Nanobody design against a bacterial addiction module toxin

A phenylalanine on one helix is the most distinctive residue of this site on the target, a bacterial addiction module toxin. Aliphatic side chains and an accessible strand lie beside it, with polar residues around the rim. All structures and outcomes here are computational predictions, judged at the interface rather than measured.

Target sequence: MYQVILEEPVQRQIRKLDPFVQKRLFRALVKLEKNPRAAGTKKLRGINDLYRLRVGDFRVLYQIEDDKLFVLVVALGHRRDIYRF

Starting nanobody: QVQLQQSGGGLVQAGGSLRLSCAASGRTFSSYTVGWFRQAPGKEREFVGGINLFFDVITYADSVRGRFTISRDDAKATVYLQMNSLKPEDTAVYYCATIRGILGESLKSGYPIWGQGTQVTVSS

Folding the sequences together gives this model.
């Protein structure tokens, strides 16, 4: 199973969201523990080791380190900021 | 590196209560998941309950649900296990363990960092 780790900027972003959204993010992130490449994820073209997970109006960017079994969540963005993803 | 210091065990009569403490050294306490485990003589270590400190999500084993409560004090970087309505079957060495990150529904295993253990004895 993979260890899912939130980088500090992501932690600060999540803490500002309402609790319902936080719970939704928790449930989605927990699924990455078993399979960080499951249905609903996308490898971003042109960016090495970067993946995207959609959770409601939010997009979660993460890296997978298979040799260490880590999923490192590096960014969180709202879909209205689509030009950033 | 994070280290765990446990306290609060002892001898108690059935029906009584104890509170176990698990104090973490180091920074970013809220980035961790903490699990409570117990091991009775001759038995395998079993999961008791756990907390994801970032999301404040708590899970209990069925055998203790409704009797045990996990809580936290961020100022002291400490997680507590409040044990009420204790039974002789709860007699064991209790351990806390921790890991950085989200170890959501997989709270039962994979912890690299363990406290020293504390004995809880419940007499009839």
């Amino acid at each position: 199973m993979y260890q899912v780790i939130l980088e500090e900027p992501v932690q600060r972003q999540i803490r500002k969201l309402d609790p319902f959204v936080q719970k939704r993010l928790f449930r989605a992130l927990v699924k990455l523990e078993k399979n960080p490449r499951a249905a609903g994820t996308k490898k971003l073209r042109g960016i090495n080791d970067l993946y995207r997970l959609r959770v409601g109006d939010f997009r979660v960017l993460y890296q997978i380190e298979d040799d260490k079994l880590f999923v490192l969540v590096v960014a969180l963005g709202h879909r209205r900021d689509i030009y950033r993803f | 590196q994070v280290q765990l210091q446990q306290s609060g065990g002892g001898l108690v009569q059935a029906g009584g209560s104890l509170r176990l403490s698990c104090a973490a050294s180091g920074r970013t306490f809220s980035s961790y998941t903490v699990g409570w485990f117990r091991q009775a003589p001759g038995k395998e270590r079993e999961f008791v309950g756990g907390i994801n400190l970032f999301f404040d999500v708590i899970t209990y084993a069925d055998s203790v649900r409704g009797r045990f409560t996990i809580s936290r004090d961020d100022a002291k970087a400490t997680v507590y296990l409040q044990m009420n309505s204790l039974k002789p079957e709860d007699t064991a060495v209790y351990y806390c363990a921790t890991i950085r990150g989200i170890l959501g529904e997989s709270l039962k295993s994979g912890y690299p960092i363990w406290g020293q253990g504390t004995q809880v004895t419940v007499s009839s």

Numbering is sequential along each chain, not by an antibody scheme. Mutations are always in the nanobody, and each candidate is built from and compared with the template, the best design so far.

The first candidate combines Ser31Arg in CDR1 with Ile58Thr in CDR2. Ser31 hydrogen-bonds to target Gln11, while Ile58 has no steady contact. The pair is predicted to be deleterious and is dropped. No reliable pose emerges, so any explanation is tentative, but arginine may be too long to replace the serine's bond.

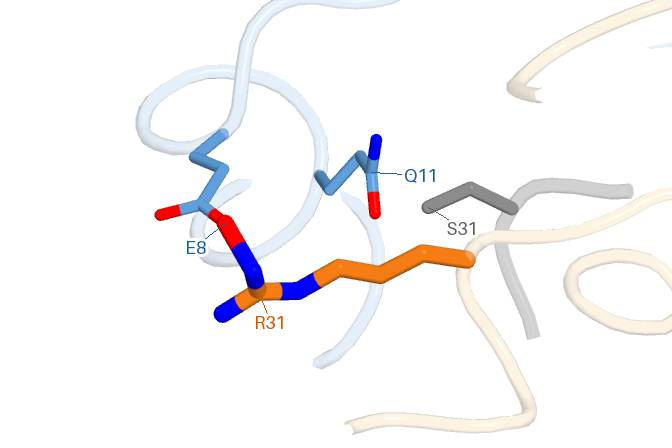
Ser31Arg near target Glu8 and Gln11, with the old side chain gray, the new one orange and target residues blue. Only one of the repeated predictions is pictured each time, with dashes for its possible hydrogen bonds; the text follows the consensus of the predictions, so the two can differ.

Phe55Tyr in CDR2 comes with Ile99His and Glu105Phe in CDR3. Phe55 lies against target Leu6, Ile14, Gln22 and Phe26, Ile99 meets Gln3, and Glu105 grazes Val30 and Glu33. The modelled interaction gets weaker, with an uncertain pose. A hydroxyl may suit the largely hydrophobic surroundings of position 55 poorly.

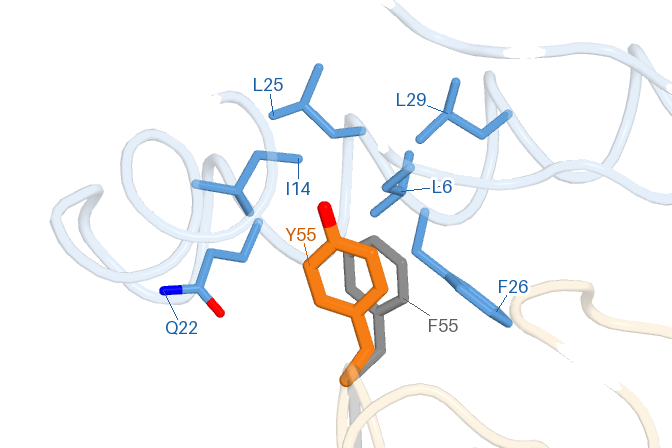
Phe55Tyr overlaid on the template's pose, with target Leu6, Ile14, Gln22 and Phe26.

Ser106Ala removes a CDR3 hydroxyl that only brushes target Met1 and Glu33. It is predicted to be deleterious, and the nanobody cannot be placed confidently. Such faint contacts hardly explain this, though the hydroxyl may support the loop or favor the nearby glutamate.

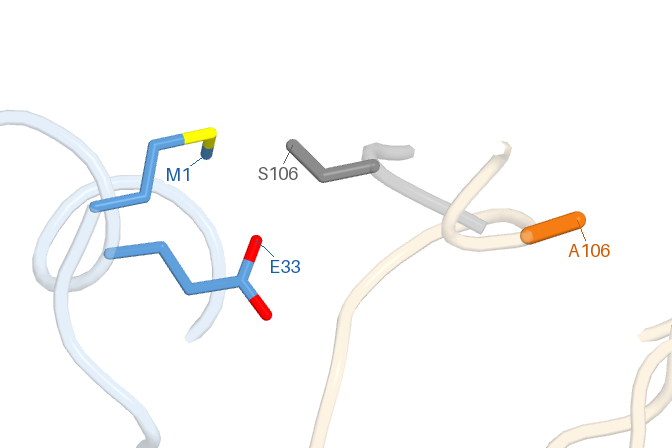
Ser106Ala overlaid on the template's pose, with target Met1 and Glu33.

Ile102Trp and Glu105Pro both alter CDR3. Ile102 pairs backbone to backbone with target Val4 and nestles against Val4, Leu6, Phe26 and Leu29, whereas Glu105 is peripheral. The modelled interaction weakens and the pose is unreliable. Tryptophan may overfill the space, or proline may distort the loop.

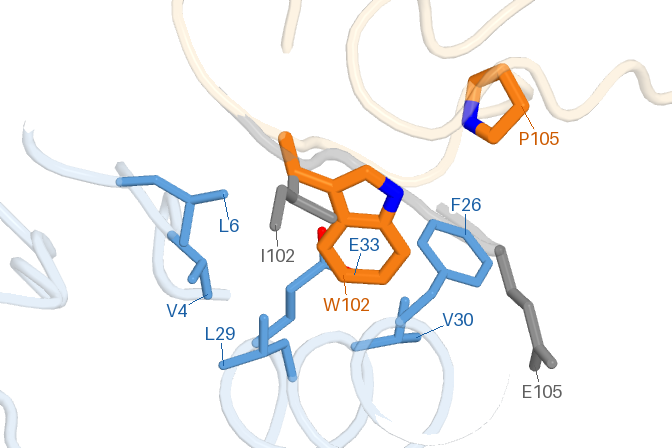
Ile102Trp and Glu105Pro overlaid on the template's pose, with target Val4, Leu6, Phe26 and Glu33.

Another candidate joins Ile58Thr, Ile99Gly and Pro112Ser. Only Ile99 has a steady contact, with target Gln3. The set is predicted to be deleterious, with no dependable pose. Adding glycine while removing proline could loosen CDR3.

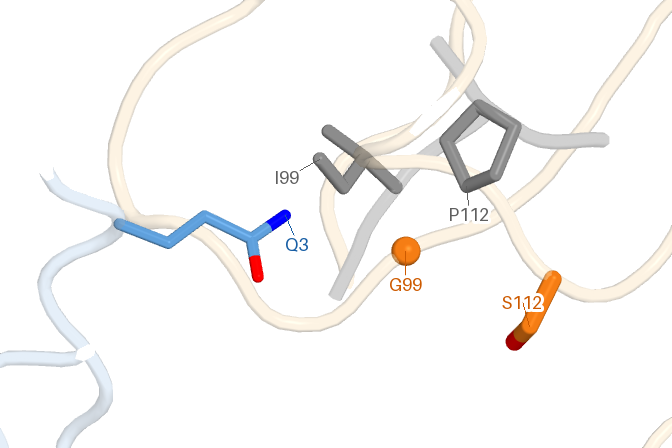
Ile99Gly and Pro112Ser, with target Gln3.

Ser30Leu accompanies Phe55Tyr. Ser30 in CDR1 hydrogen-bonds to target Arg15, and Phe55 occupies the hydrophobic patch. The modelled interaction is weaker and its geometry doubtful. Leucine cannot keep the serine's side-chain bond, and the tyrosine hydroxyl is again a possible burden.

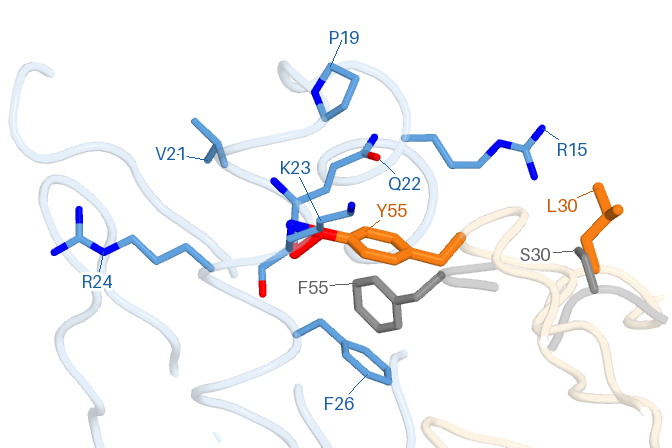
Phe55Tyr and Ser30Leu, with target Arg15, Gln22 and Phe26.

Thr28Arg, Phe54Ser and Glu105Lys span all three loops. Phe54 covers target Leu6, Gln11, Ile14 and Arg15, while Thr28 grazes Glu8 and Glu105 skims Val30 and Glu33. Together they are predicted to be deleterious. The pose is unresolved, but serine plausibly offers too little hydrophobic surface.

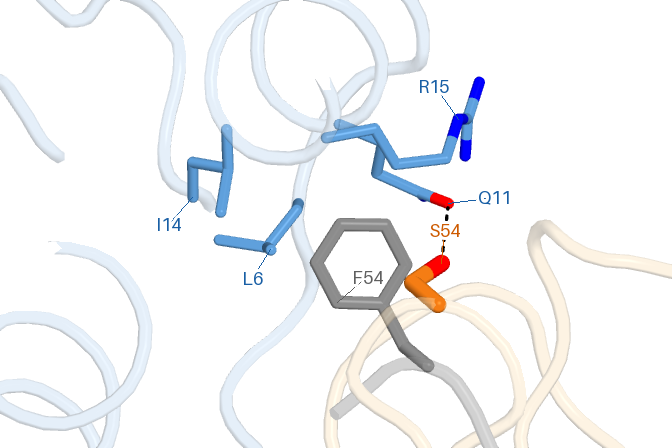
Phe54Ser, with target Leu6, Gln11, Ile14 and Arg15.

Val57Met and Arg100Ser change a CDR2 valine resting on target Phe26 and a CDR3 arginine whose backbone bonds to Gln3. The modelled interaction gets weaker, without a trustworthy pose. Serine could keep a backbone bond, so methionine's fit or a changed loop shape may be responsible.

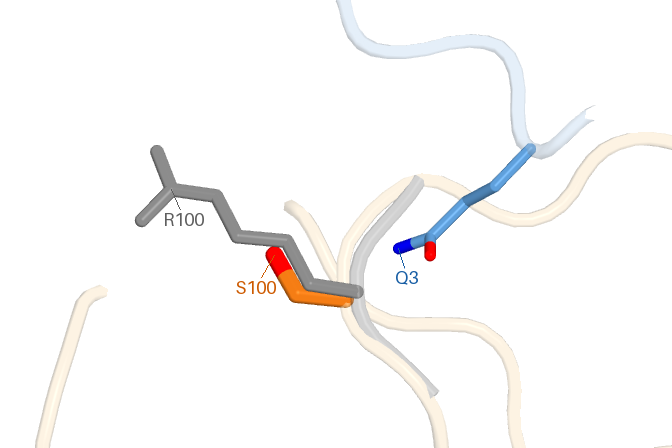
Arg100Ser overlaid on the template's pose, with target Gln3.

Ser31Arg, Phe55Asp and Ile99Tyr replace the partners of target Gln11, the hydrophobic patch and Gln3, respectively. The combination is predicted to be deleterious, and placement is again uncertain. Burying aspartate's charge among hydrophobic residues is a likely cost, though it is not isolated.

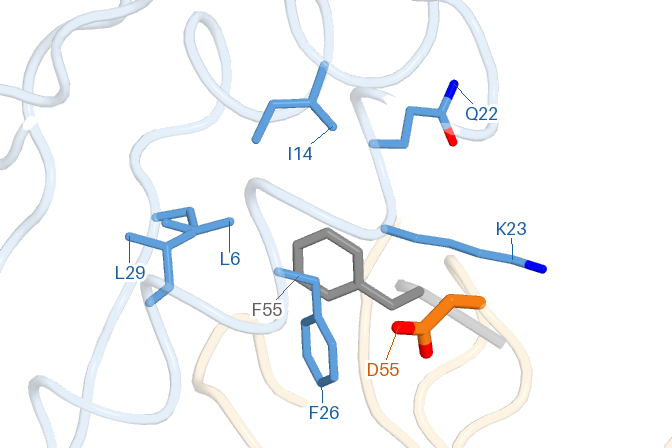
Phe55Asp, with target Leu6, Ile14, Phe26 and Leu29.

Thr28Asn changes a CDR1 residue at the fringe of target Glu8. It is predicted to be neutral and is not kept. Asparagine makes the same marginal contact, suggesting that either small polar residue serves.

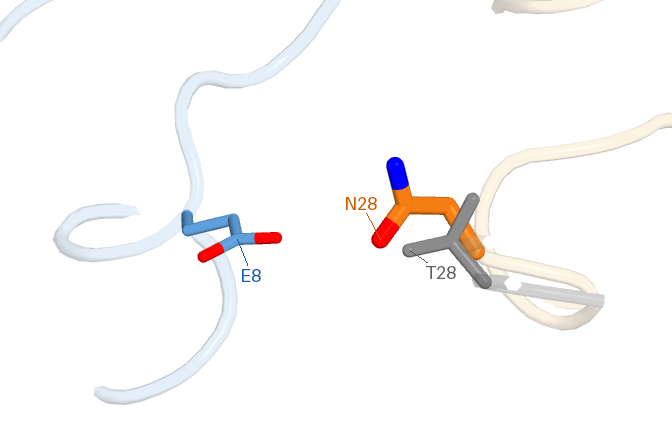
Thr28Asn, with target Glu8.

Ser31His and Asn52Ala affect the bond to target Gln11 and a CDR2 contact with Phe26. The modelled interaction weakens, leaving no convincing pose. Histidine may crowd the rim, or alanine may leave Phe26 less covered.

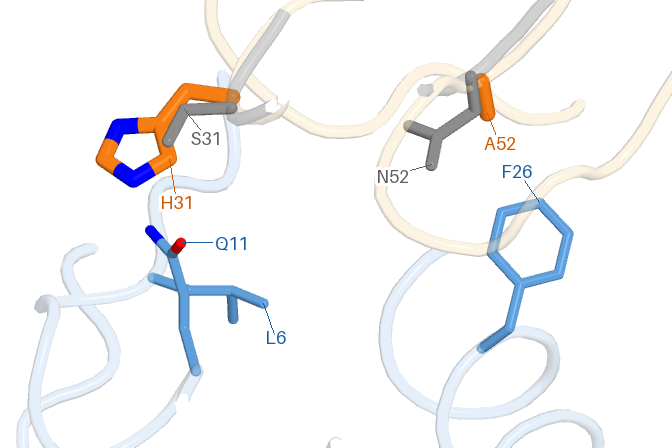
Ser31His and Asn52Ala, with target Leu6, Gln11 and Phe26.

Phe54His and Glu105Ile replace the ring lying across target Leu6, Gln11, Ile14 and Arg15 and the glutamate near Val30 and Glu33. This candidate is predicted to be deleterious, with an unreliable pose. Histidine, like serine, may be too polar at position 54, although both come with mutations at 105.

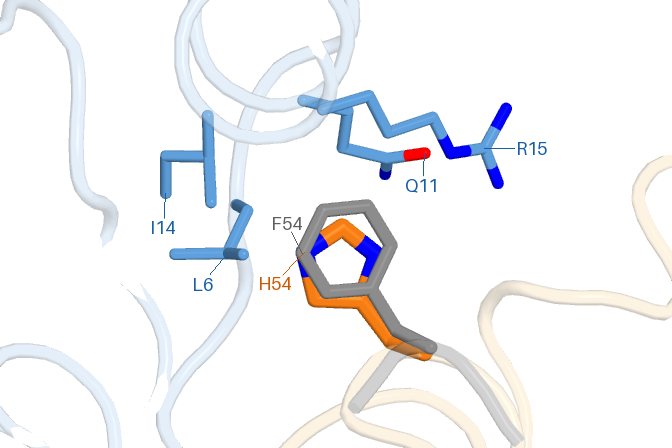
Phe54His overlaid on the template's pose, with target Leu6, Gln11, Ile14 and Arg15.

Phe54Ile alone swaps that same ring for a branched aliphatic side chain. The modelled interaction gets stronger, and this becomes the template. Ile54 holds only target Gln11, but Phe55 now reaches Leu25 and Ile102 reaches Val30. Meanwhile Ser31 loses its bond to Gln11, Leu103 its backbone bond to Glu33, and Ile102 its contact with Phe26. A smaller residue that stays hydrophobic may let its neighbors settle better.

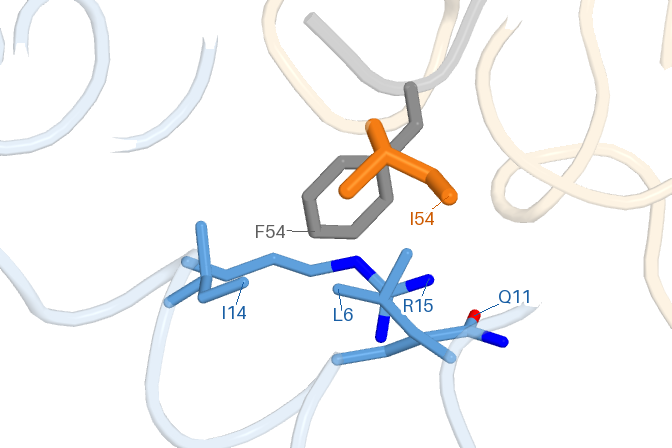
Phe54Ile, with target Leu6, Gln11, Ile14 and Arg15.

Tyr32Asn in CDR1 and Leu107Phe in CDR3 change residues with no steady contact. The pair is predicted to be beneficial and is carried forward. Asn32 just reaches target Leu6 and Gln11, while Phe107 stays clear. Ile102 regains Phe26 and the Gly104 backbone lets go of Glu33, which suggests an indirect adjustment of the loops.

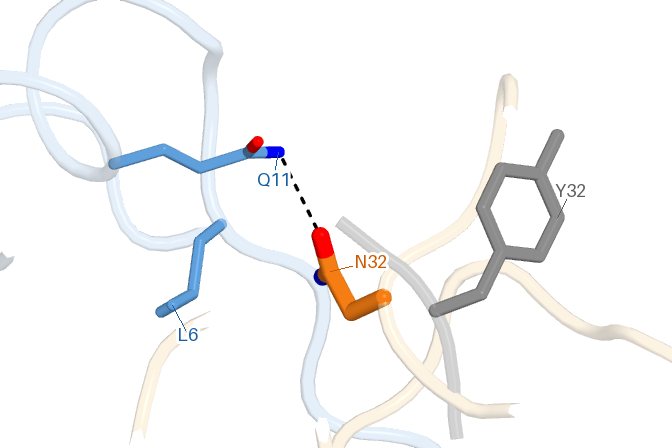
Tyr32Asn, with target Leu6 and Gln11.

Ile102Phe and Ser106Tyr enlarge two CDR3 residues. Ile102 bonds to the target Val4 backbone and fits among Val4, Leu6, Phe26, Leu29 and Val30, while Ser106 by now hydrogen-bonds to Glu33. The modelled interaction becomes far weaker, no confident placement remains, and both are discarded. As with tryptophan, a ring may be too bulky at 102, and tyrosine may also disrupt the Glu33 bond.

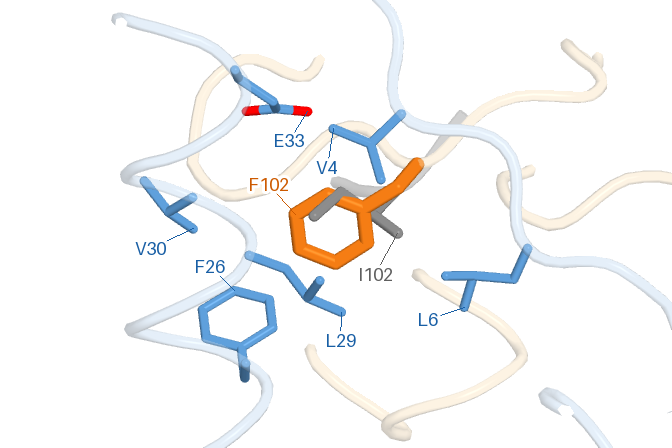
Ile102Phe, with target Val4, Leu6, Phe26, Leu29, Val30 and Glu33.

Asp56Asn in CDR2 and Lys108Ala in CDR3 remove charges that have no steady target partner. They are predicted to be beneficial and join the template. Neither new residue makes steady contact, but Ser30 gains side-chain and backbone bonds to target Arg15, and Asn52 re-engages Phe26. The effect seems indirect and cannot be assigned to either mutation.

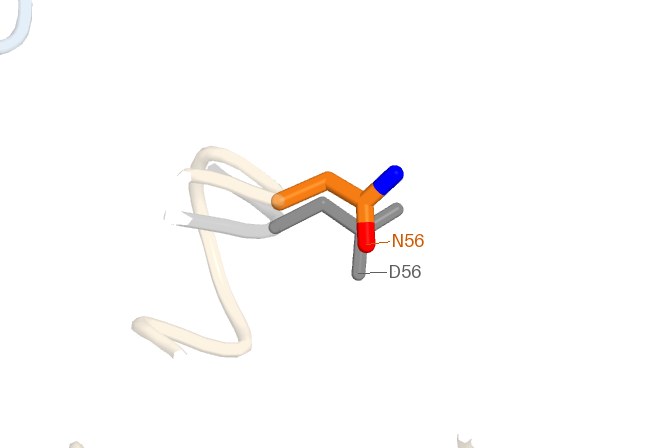
Asp56Asn, with no target residue close enough to draw.

Leu53Trp enlarges a CDR2 residue with no steady contact. The modelled interaction gets weaker, so leucine stays. Trp53 does not engage either. Asn56 gains a bond to target Gln22 and Phe107 meets Met1, but Ser30 loses its side-chain bond to Arg15 and Asn52 leaves Phe26. The bulk may displace neighboring loops.

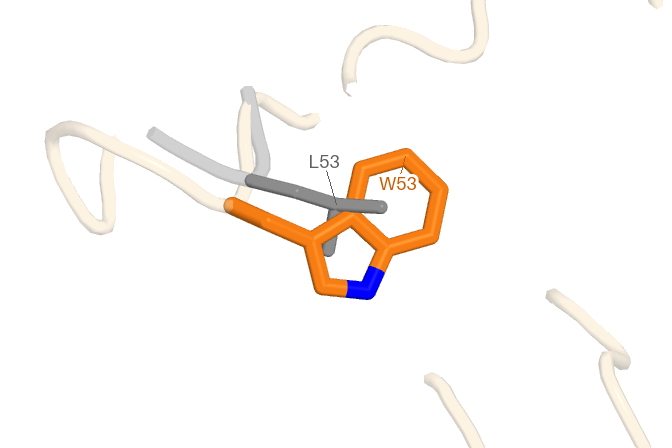
Leu53Trp, with no target residue close enough to draw.

Ser31Asn, Ile99Gly and Tyr111Asp come together. Ser31 now only brushes target Gln11 and Arg15, Ile99 meets Gln3, and Tyr111 in CDR3 has no steady contact. The set is predicted to be beneficial and becomes the template. None of the new residues engages steadily. Instead, Asn32 bonds to target Gln11, Ile54 meets Arg15 and Val57 meets Lys23, while Ser30 releases Arg15 and Ile54 gives up a contact with Leu6. The loops apparently reseat. Gly99 also appeared in a weaker candidate, so its effect may depend on its companions.

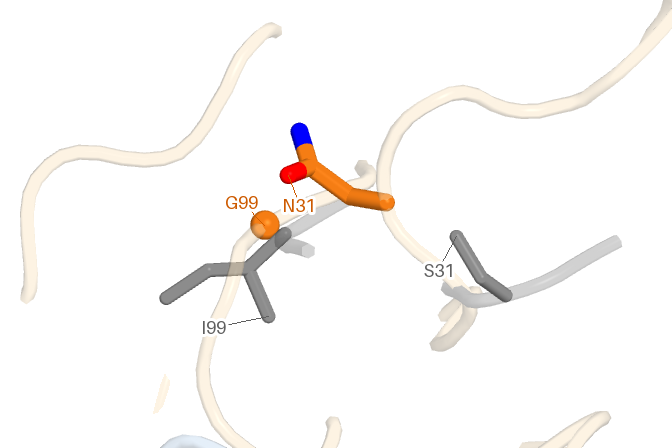
Ser31Asn and Ile99Gly, with the old binder overlaid on the new pose and no target residue close enough to draw.

Thr33Ala in CDR1 and Ile58Thr in CDR2 alter residues without steady contacts. The pair is predicted to be neutral, and the template stands. Both remain off the interface, hinting that Thr58 was not the main problem in earlier candidates.

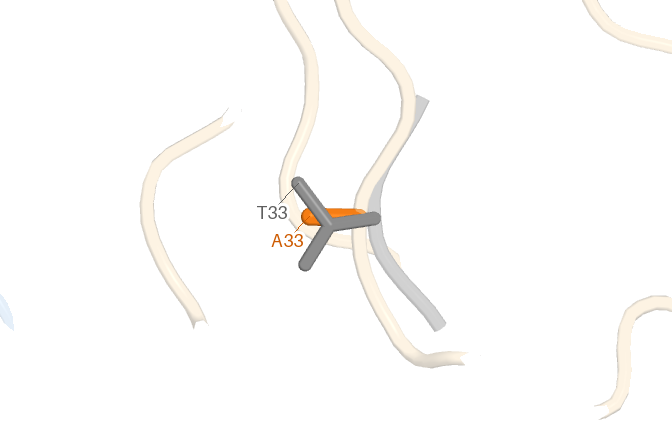
Thr33Ala, with no target residue close enough to draw.

The best design overall carries Ser31Asn, Tyr32Asn, Phe54Ile, Asp56Asn, Ile99Gly, Leu107Phe, Lys108Ala and Tyr111Asp. Its modelled interaction is far stronger than the starting design's, and its predicted interface is confident.

Final nanobody: QVQLQQSGGGLVQAGGSLRLSCAASGRTFSNNTVGWFRQAPGKEREFVGGINLIFNVITYADSVRGRFTISRDDAKATVYLQMNSLKPEDTAVYYCATGRGILGESFASGDPIWGQGTQVTVSS

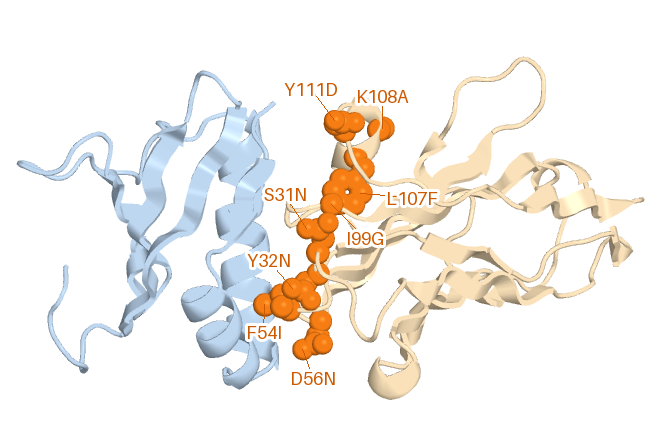
The final complex, with the target pale blue, the nanobody pale orange and mutated side chains as orange spheres.

The predictions favor a binder that surrounds target Phe26 with well-fitted hydrophobic side chains. Phe55 covers target Leu6, Ile14, Gln22, Leu25, Phe26 and Leu29, while Ile102 fills the space beside Val4 and pairs with its backbone. Binder Asn52, Val57 and Leu103 complete the cover of Phe26, and Arg100 rests against target Ile5. Position 54 prefers isoleucine to phenylalanine against target Gln11, Ile14 and Arg15. The rim suits small polar residues, with Asn32 bonding to target Gln11 and Arg15, Asn56 to Gln22, and Ser106 to Glu33.

The predictions disfavor alanine at 106 and tryptophan at 53. Less certainly, because they appear only in combinations, they also argue against aromatic rings at 102, polar substitutions at 54 or 55, and arginine or histidine at 31.